The target is a CarD-like/TRCF RNAP-interacting domain-containing protein from Pseudoflavonifractor. Its binding site lies across helices that present both hydrophobic and charged side chains, and the binder is a nanobody.

Target sequence: MFAVGDLIVYSETGVCRVEQVGAPPFDPKAKREYYTLSPLNSRETIYVPVDTQVFMRPILSRAAAEELISRLPEIQRAHVEGRDYRALAQQYREILETHRCEDLVQLIKLVYAKNQHKSRSGKKPSKVDQDYQRRSESLLHGELAAALEIPVESVPDYIHQRLQLKLEAEKNAG

Starting nanobody: QVQLVESGGGLVQAEGSLRLSCLVSGDIYGPYIMGWYRQAPGKQREFVARINYKGSTDYADSVRGRFTISKDNSKKTLYLQMGSLQPEDTAVYYCRLYSFDDYWGQGTQVTVSS

Residues are numbered sequentially along each chain, not by an antibody scheme. All structures and outcomes here are computed predictions, with nothing measured in a laboratory.

The first variant changes the nanobody's tyrosine 53 to arginine and phenylalanine 100 to serine. Tyr53, in CDR2, hydrogen-bonds to target Asp157 and rests on His160; Phe100, in CDR3, sits among target Leu72, Ile108, Lys109 and Tyr112. Predicted affinity falls sharply, and no reliable complex emerges. Serine probably leaves a hydrophobic pocket unfilled, though the arginine may also contribute.

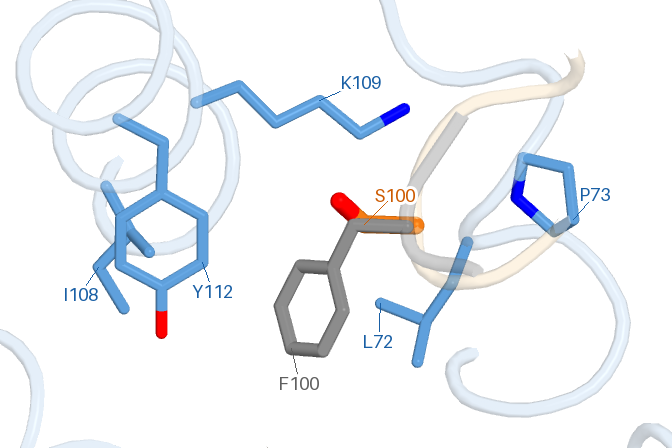
Phenylalanine 100 to serine, overlaid on the earlier pose near target Leu72, Ile108, Lys109 and Tyr112, with the old side chain gray, the new orange and target residues blue. Throughout, dashed lines are the polar contacts of just the one model drawn; the discussion ignores those that don't recur across predictions.

Again from the start, tyrosine 29 changes to glutamate and arginine 96 to tyrosine. Tyr29, in CDR1, lies against target Tyr112, Asn115 and Gln116, while Arg96, in CDR3, forms a salt bridge with target Glu170. Predicted binding is far weaker. The nanobody cannot be placed with confidence, plausibly because aromatic packing and a charge pair disappear together.

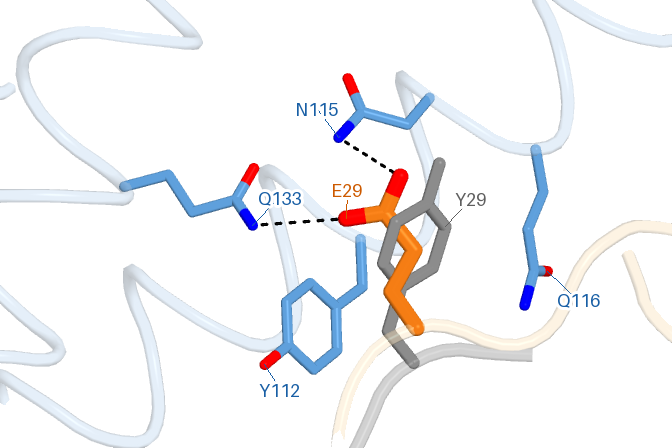
Tyrosine 29 to glutamate, beside target Tyr112, Asn115 and Gln116.

Within CDR1, aspartate 27 changes to glutamate and isoleucine 33 to alanine. Asp27 has backbone hydrogen bonds with target Gln116 and Ser119, and Ile33 covers target His160, Gln164 and Leu167. The pair is predicted to impair binding severely, leaving the pose uncertain. Alanine may be too small to cover that helix face.

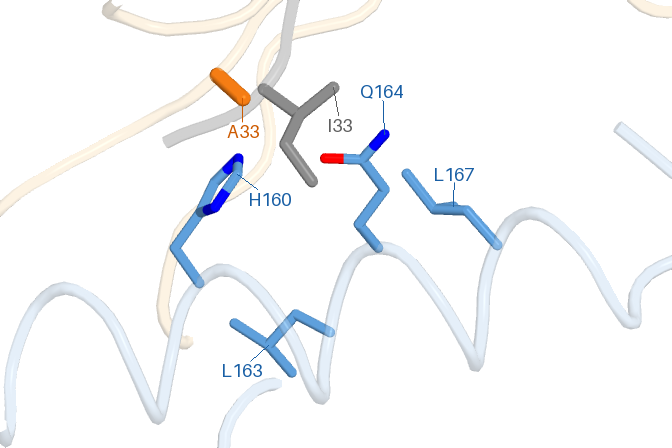
Isoleucine 33 to alanine, overlaid on the earlier pose near target His160, Gln164 and Leu167.

The next variant changes tyrosine 32 to phenylalanine and phenylalanine 100 to tryptophan. Tyr32, in CDR1, only grazes target His160, whereas Phe100 occupies the pocket by target Leu72 and Ile108. Predicted affinity rises greatly, and this becomes the running best. Trp100 keeps a backbone hydrogen bond to target Lys109, leaves Tyr112 and reaches Val105 and Leu140. Binder Tyr29 gains a hydrogen bond to target Glu137, while Phe32 remains peripheral. The larger ring probably fills the pocket better, although neither change is tested alone.

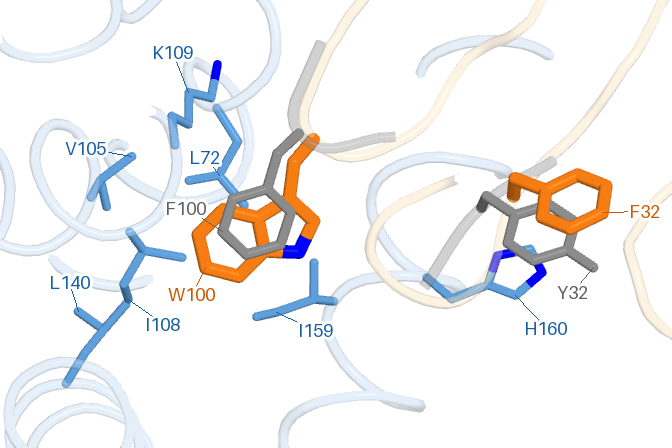
Phenylalanine 100 to tryptophan and tyrosine 32 to phenylalanine, with target Leu72, Val105, Leu140 and His160.

On that background, isoleucine 33 changes to alanine, aspartate 101 to asparagine and aspartate 102 to serine. Ile33 lies along the target's His160 helix; in CDR3, Asp101 pairs with target Lys109 and Asp102 skims target Pro73. Predicted binding is much weaker, with no dependable pose. Both variants containing Ala33 fare badly, which suggests, without proving, that this position needs bulk.

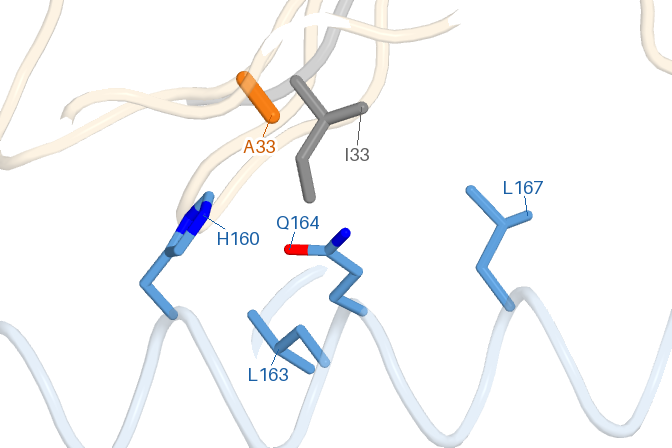
Isoleucine 33 to alanine, facing target His160, Leu163, Gln164 and Leu167.

Another variant changes lysine 54 to tryptophan, serine 99 to threonine and aspartate 101 to phenylalanine. In the running best, Lys54 of CDR2 has no stable partner, Ser99 of CDR3 brushes target Pro73 and Leu163, and Asp101 makes its salt bridge to target Lys109. The combination is predicted to improve binding and is carried forward. Trp54 lies across target Asp157, His160 and Gln161, Phe101 meets target Lys109 and Tyr112, and Thr99 stays marginal. Added aromatic packing seems to outweigh the loss of the salt bridge and of the hydrogen bond from binder Tyr53 to target Asp157.

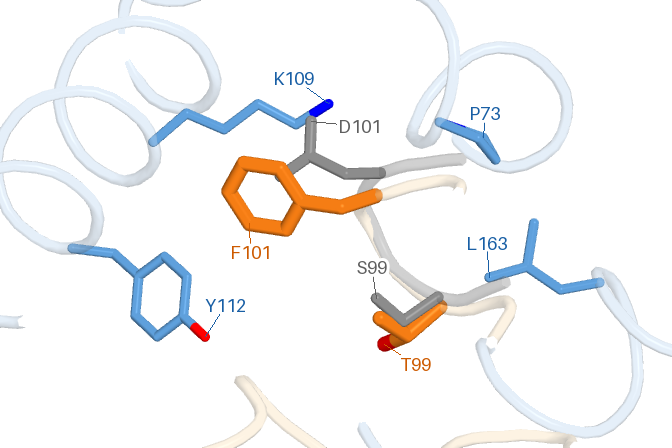
Aspartate 101 to phenylalanine and serine 99 to threonine, with target Pro73, Lys109, Tyr112 and Leu163.

Next, proline 31 changes to arginine and tyrosine 98 to leucine. Pro31, in CDR1, touches target Pro156 and His160; Tyr98, in CDR3, touches target Pro73, Leu163 and Leu167. Predicted affinity rises, and both changes join the running best. Arg31 preserves proline's contacts and adds a salt bridge to target Asp157, a likely source of the gain. Leu98 still meets target Pro73 and Leu167, so an aliphatic side chain appears sufficient there.

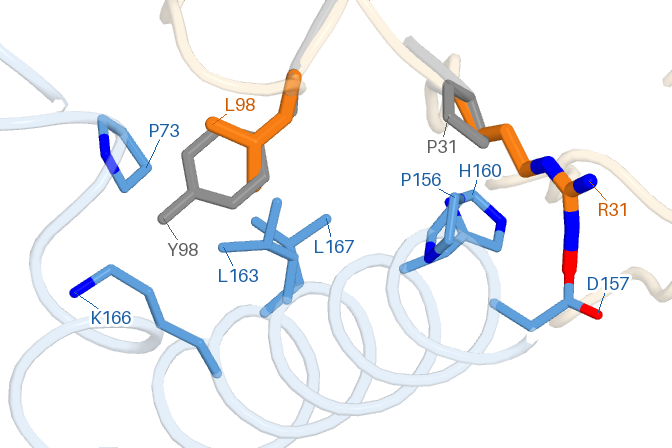
Tyrosine 98 to leucine and proline 31 to arginine, with target Pro73, Asp157, His160 and Leu167.

In CDR3, arginine 96 changes to tryptophan and threonine 99 to tyrosine. Arg96 pairs with target Glu170, and Thr99 scarcely reaches target Pro73 and Leu163. A large fall in predicted affinity follows, without a trustworthy complex. Both replacements of Arg96 accompany such a fall, hinting that its charge matters, though the new rings could also crowd the loop.

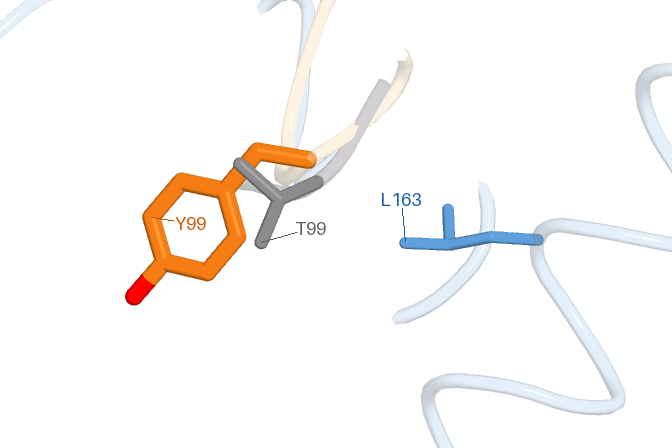
Threonine 99 to tyrosine, overlaid on the earlier pose near target Leu163.

The following variant changes isoleucine 33 to leucine and tryptophan 54 to serine. Ile33 now contacts target His160, Leu163, Gln164 and Leu167, and Trp54 covers target Asp157, His160 and Gln161. Predicted binding is weaker. Leu33 retains the same partners, but Ser54 finds no lasting contact and binder Asn52 stops packing against target Gln164. Losing the tryptophan's broad surface is the likelier cause.

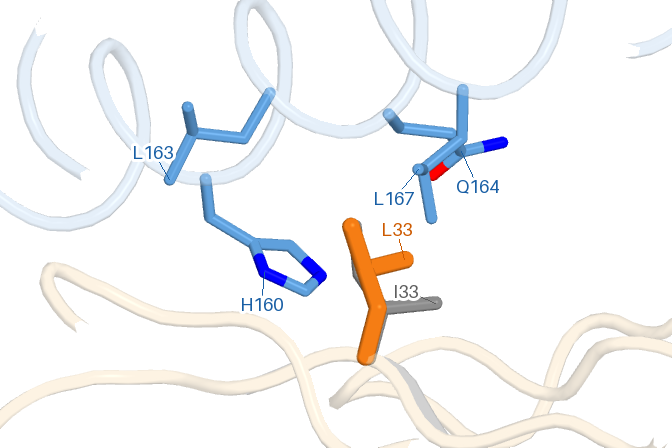
Isoleucine 33 to leucine, against target His160, Leu163, Gln164 and Leu167.

Tryptophan 54 to lysine is then combined with phenylalanine 101 to tyrosine. Trp54 rests on the target's His160 helix, and Phe101 on target Lys109 and Tyr112. Predicted affinity falls steeply, and the binding geometry is unresolved. Removing the tryptophan probably costs packing again, and the added hydroxyl at position 101 may be hard to accommodate.

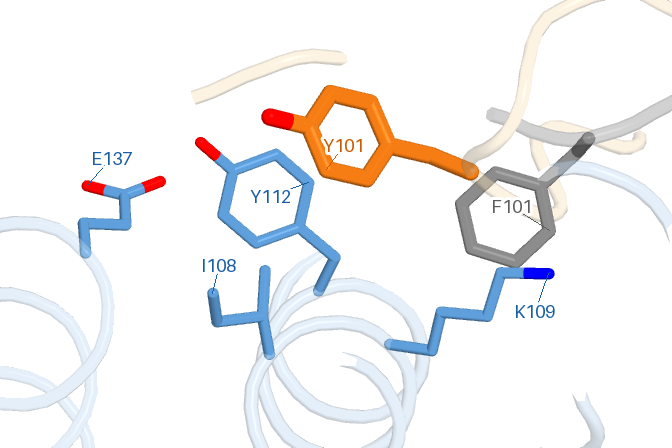
Phenylalanine 101 to tyrosine, near target Ile108, Lys109, Tyr112 and Glu137.

Isoleucine 28 to leucine, in CDR1, comes with tyrosine 103 to tryptophan, in CDR3. Both original residues make only glancing contact with target Tyr112. The changes are predicted to impair binding greatly, and no convincing pose is found. The contacts do not explain this; the residues may support the shapes of their loops.

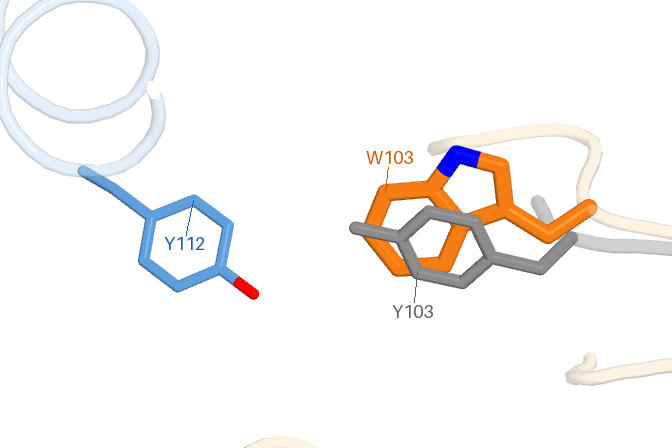
Tyrosine 103 to tryptophan, overlaid on the earlier pose beside target Tyr112.

A further variant changes aspartate 27 to glutamine, arginine 31 to histidine and tryptophan 100 to leucine. Asp27 has backbone hydrogen bonds with target Tyr112 and Gln116, Arg31 pairs with target Asp157, and Trp100 fills the pocket. Predicted binding is far weaker. Gln27 adds a hydrogen bond to target Asn115, but His31 trades the salt bridge for a hydrogen bond, and Leu100 falls short of target Val105, Ile108 and Leu140. Binder Tyr29 also loses its bond to target Glu137. An underfilled pocket and poorer polar pairing are plausible causes.

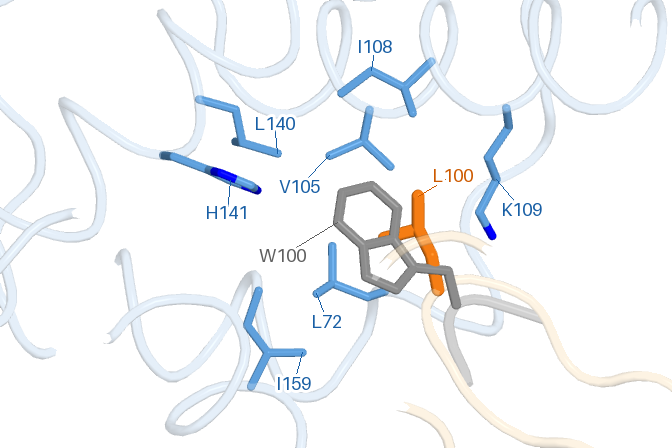
Tryptophan 100 to leucine, among target Leu72, Val105, Ile108, Lys109 and Leu140.

Next come arginine 50 to tyrosine, tyrosine 53 to tryptophan and leucine 98 to alanine. Arg50, in CDR2, leans on target Leu167, Tyr53 on target His160, and Leu98 on target Pro73 and Leu167. Predicted affinity falls a long way. Tyr50 hydrogen-bonds to target Gln164 and Glu168, and Trp53 stays on target His160. However, Ala98 loses target Pro73, and binder Ile33 and Asn52 shed packing contacts. The new hydrogen bonds apparently cannot compensate for a looser fit.

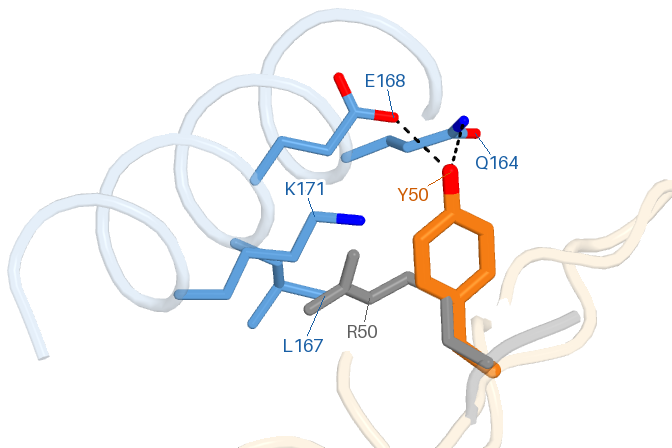
Arginine 50 to tyrosine, with target Gln164, Leu167, Glu168 and Lys171.

Back in CDR1, tyrosine 29 changes to methionine, arginine 31 to threonine and phenylalanine 32 to tyrosine. Tyr29 touches target Ile108 and Tyr112 and hydrogen-bonds to Glu137; Arg31 engages target Pro156, Asp157 and His160; Phe32 grazes that histidine. The variant is predicted to impair binding. Met29 keeps only target Tyr112, and Thr31 only target His160, so losing the links to both acidic residues is a reasonable explanation.

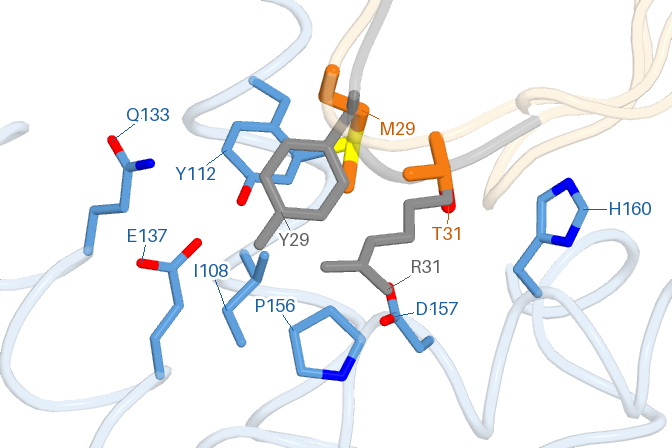
Tyrosine 29 to methionine and arginine 31 to threonine, with target Tyr112, Glu137, Asp157 and His160.

Threonine 99 to serine and phenylalanine 101 to aspartate restore two starting residues. Thr99 lightly touches target Pro73 and Leu163, and Phe101 lies against target Lys109 and Tyr112. Predicted binding is essentially unchanged, and the running best stays. Asp101 regains its salt bridge to target Lys109, which seems a fair exchange for aromatic packing. This points to Trp54, introduced alongside Thr99 and Phe101, as the main source of that earlier gain.

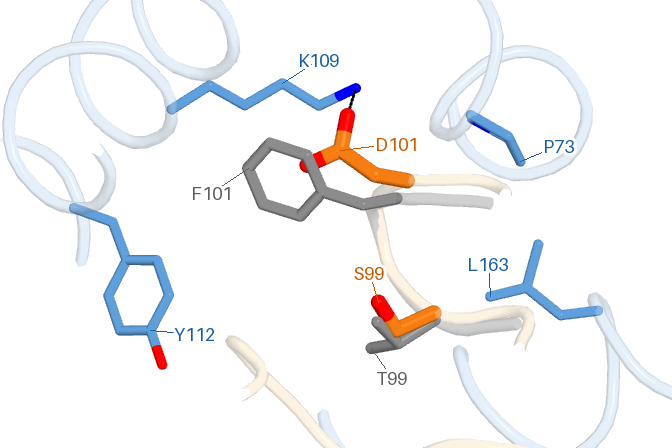
Phenylalanine 101 to aspartate and threonine 99 to serine, with target Pro73, Lys109, Tyr112 and Leu163.

Arginine 31 to proline, phenylalanine 32 to tyrosine and tryptophan 100 to phenylalanine also restore starting residues. Arg31 pairs with target Asp157, Phe32 skims target His160, and Trp100 sits in the pocket. Predicted binding is much weaker. Pro31 loses the salt bridge, while Tyr32 gains a backbone hydrogen bond to target His160. Phe100 touches the same residues as tryptophan did, so the contacts explain the fall only partly; the smaller ring may fill the space less snugly.

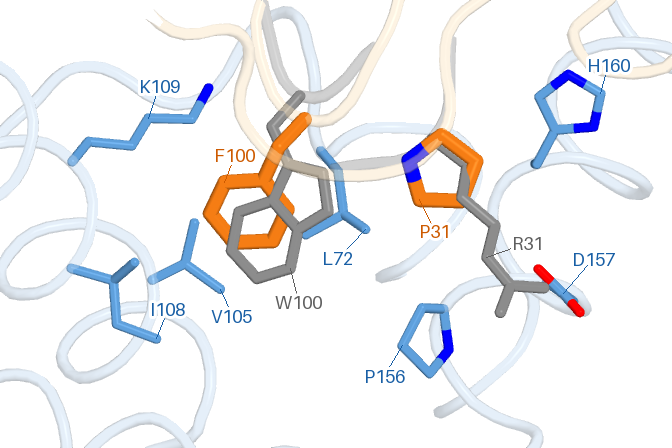
Tryptophan 100 to phenylalanine and arginine 31 to proline, with target Leu72, Ile108, Asp157 and His160.

The best design overall carries Arg31, Phe32, Trp54, Leu98, Thr99, Trp100 and Phe101. Its predicted binding is far stronger than that of the start, and its interface is modelled with confidence.

Final nanobody: QVQLVESGGGLVQAEGSLRLSCLVSGDIYGRFIMGWYRQAPGKQREFVARINYWGSTDYADSVRGRFTISKDNSKKTLYLQMGSLQPEDTAVYYCRLLTWFDYWGQGTQVTVSS

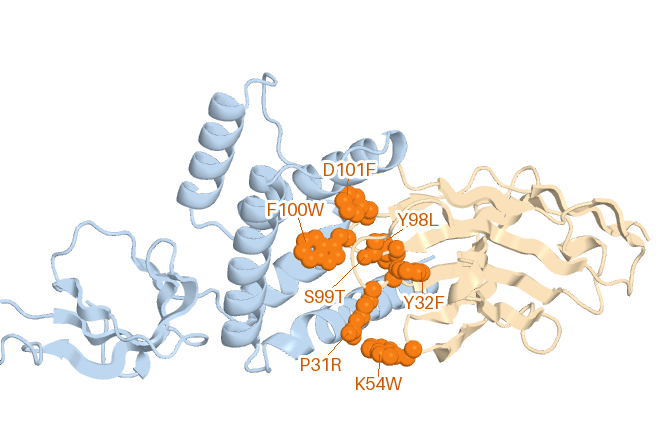
The final complex, with the target pale blue, the binder pale orange and side chains that differ from the start as orange spheres.

The predictions favor a binder that covers two regions of this target. The pocket formed by target Leu72, Val105, Ile108, Lys109 and Leu140 is best served by tryptophan at binder position 100. The target helix from Asp157 to Leu167 suits a broad aromatic at binder position 54 and substantial aliphatic side chains at 33 and 98. Around this packing, binder Tyr29, Arg31 and Arg96 meet target Glu137, Asp157 and Glu170, respectively. Binder position 101 accepts phenylalanine or aspartate against target Lys109.

Since the changes come in groups, the cautions are inferences. The predictions disfavor small side chains at binder positions 33, 54, 98 and 100, removing the partners of the target's acidic residues, and assuming that residues with little contact, such as binder Ile28 and Tyr103, are free to change.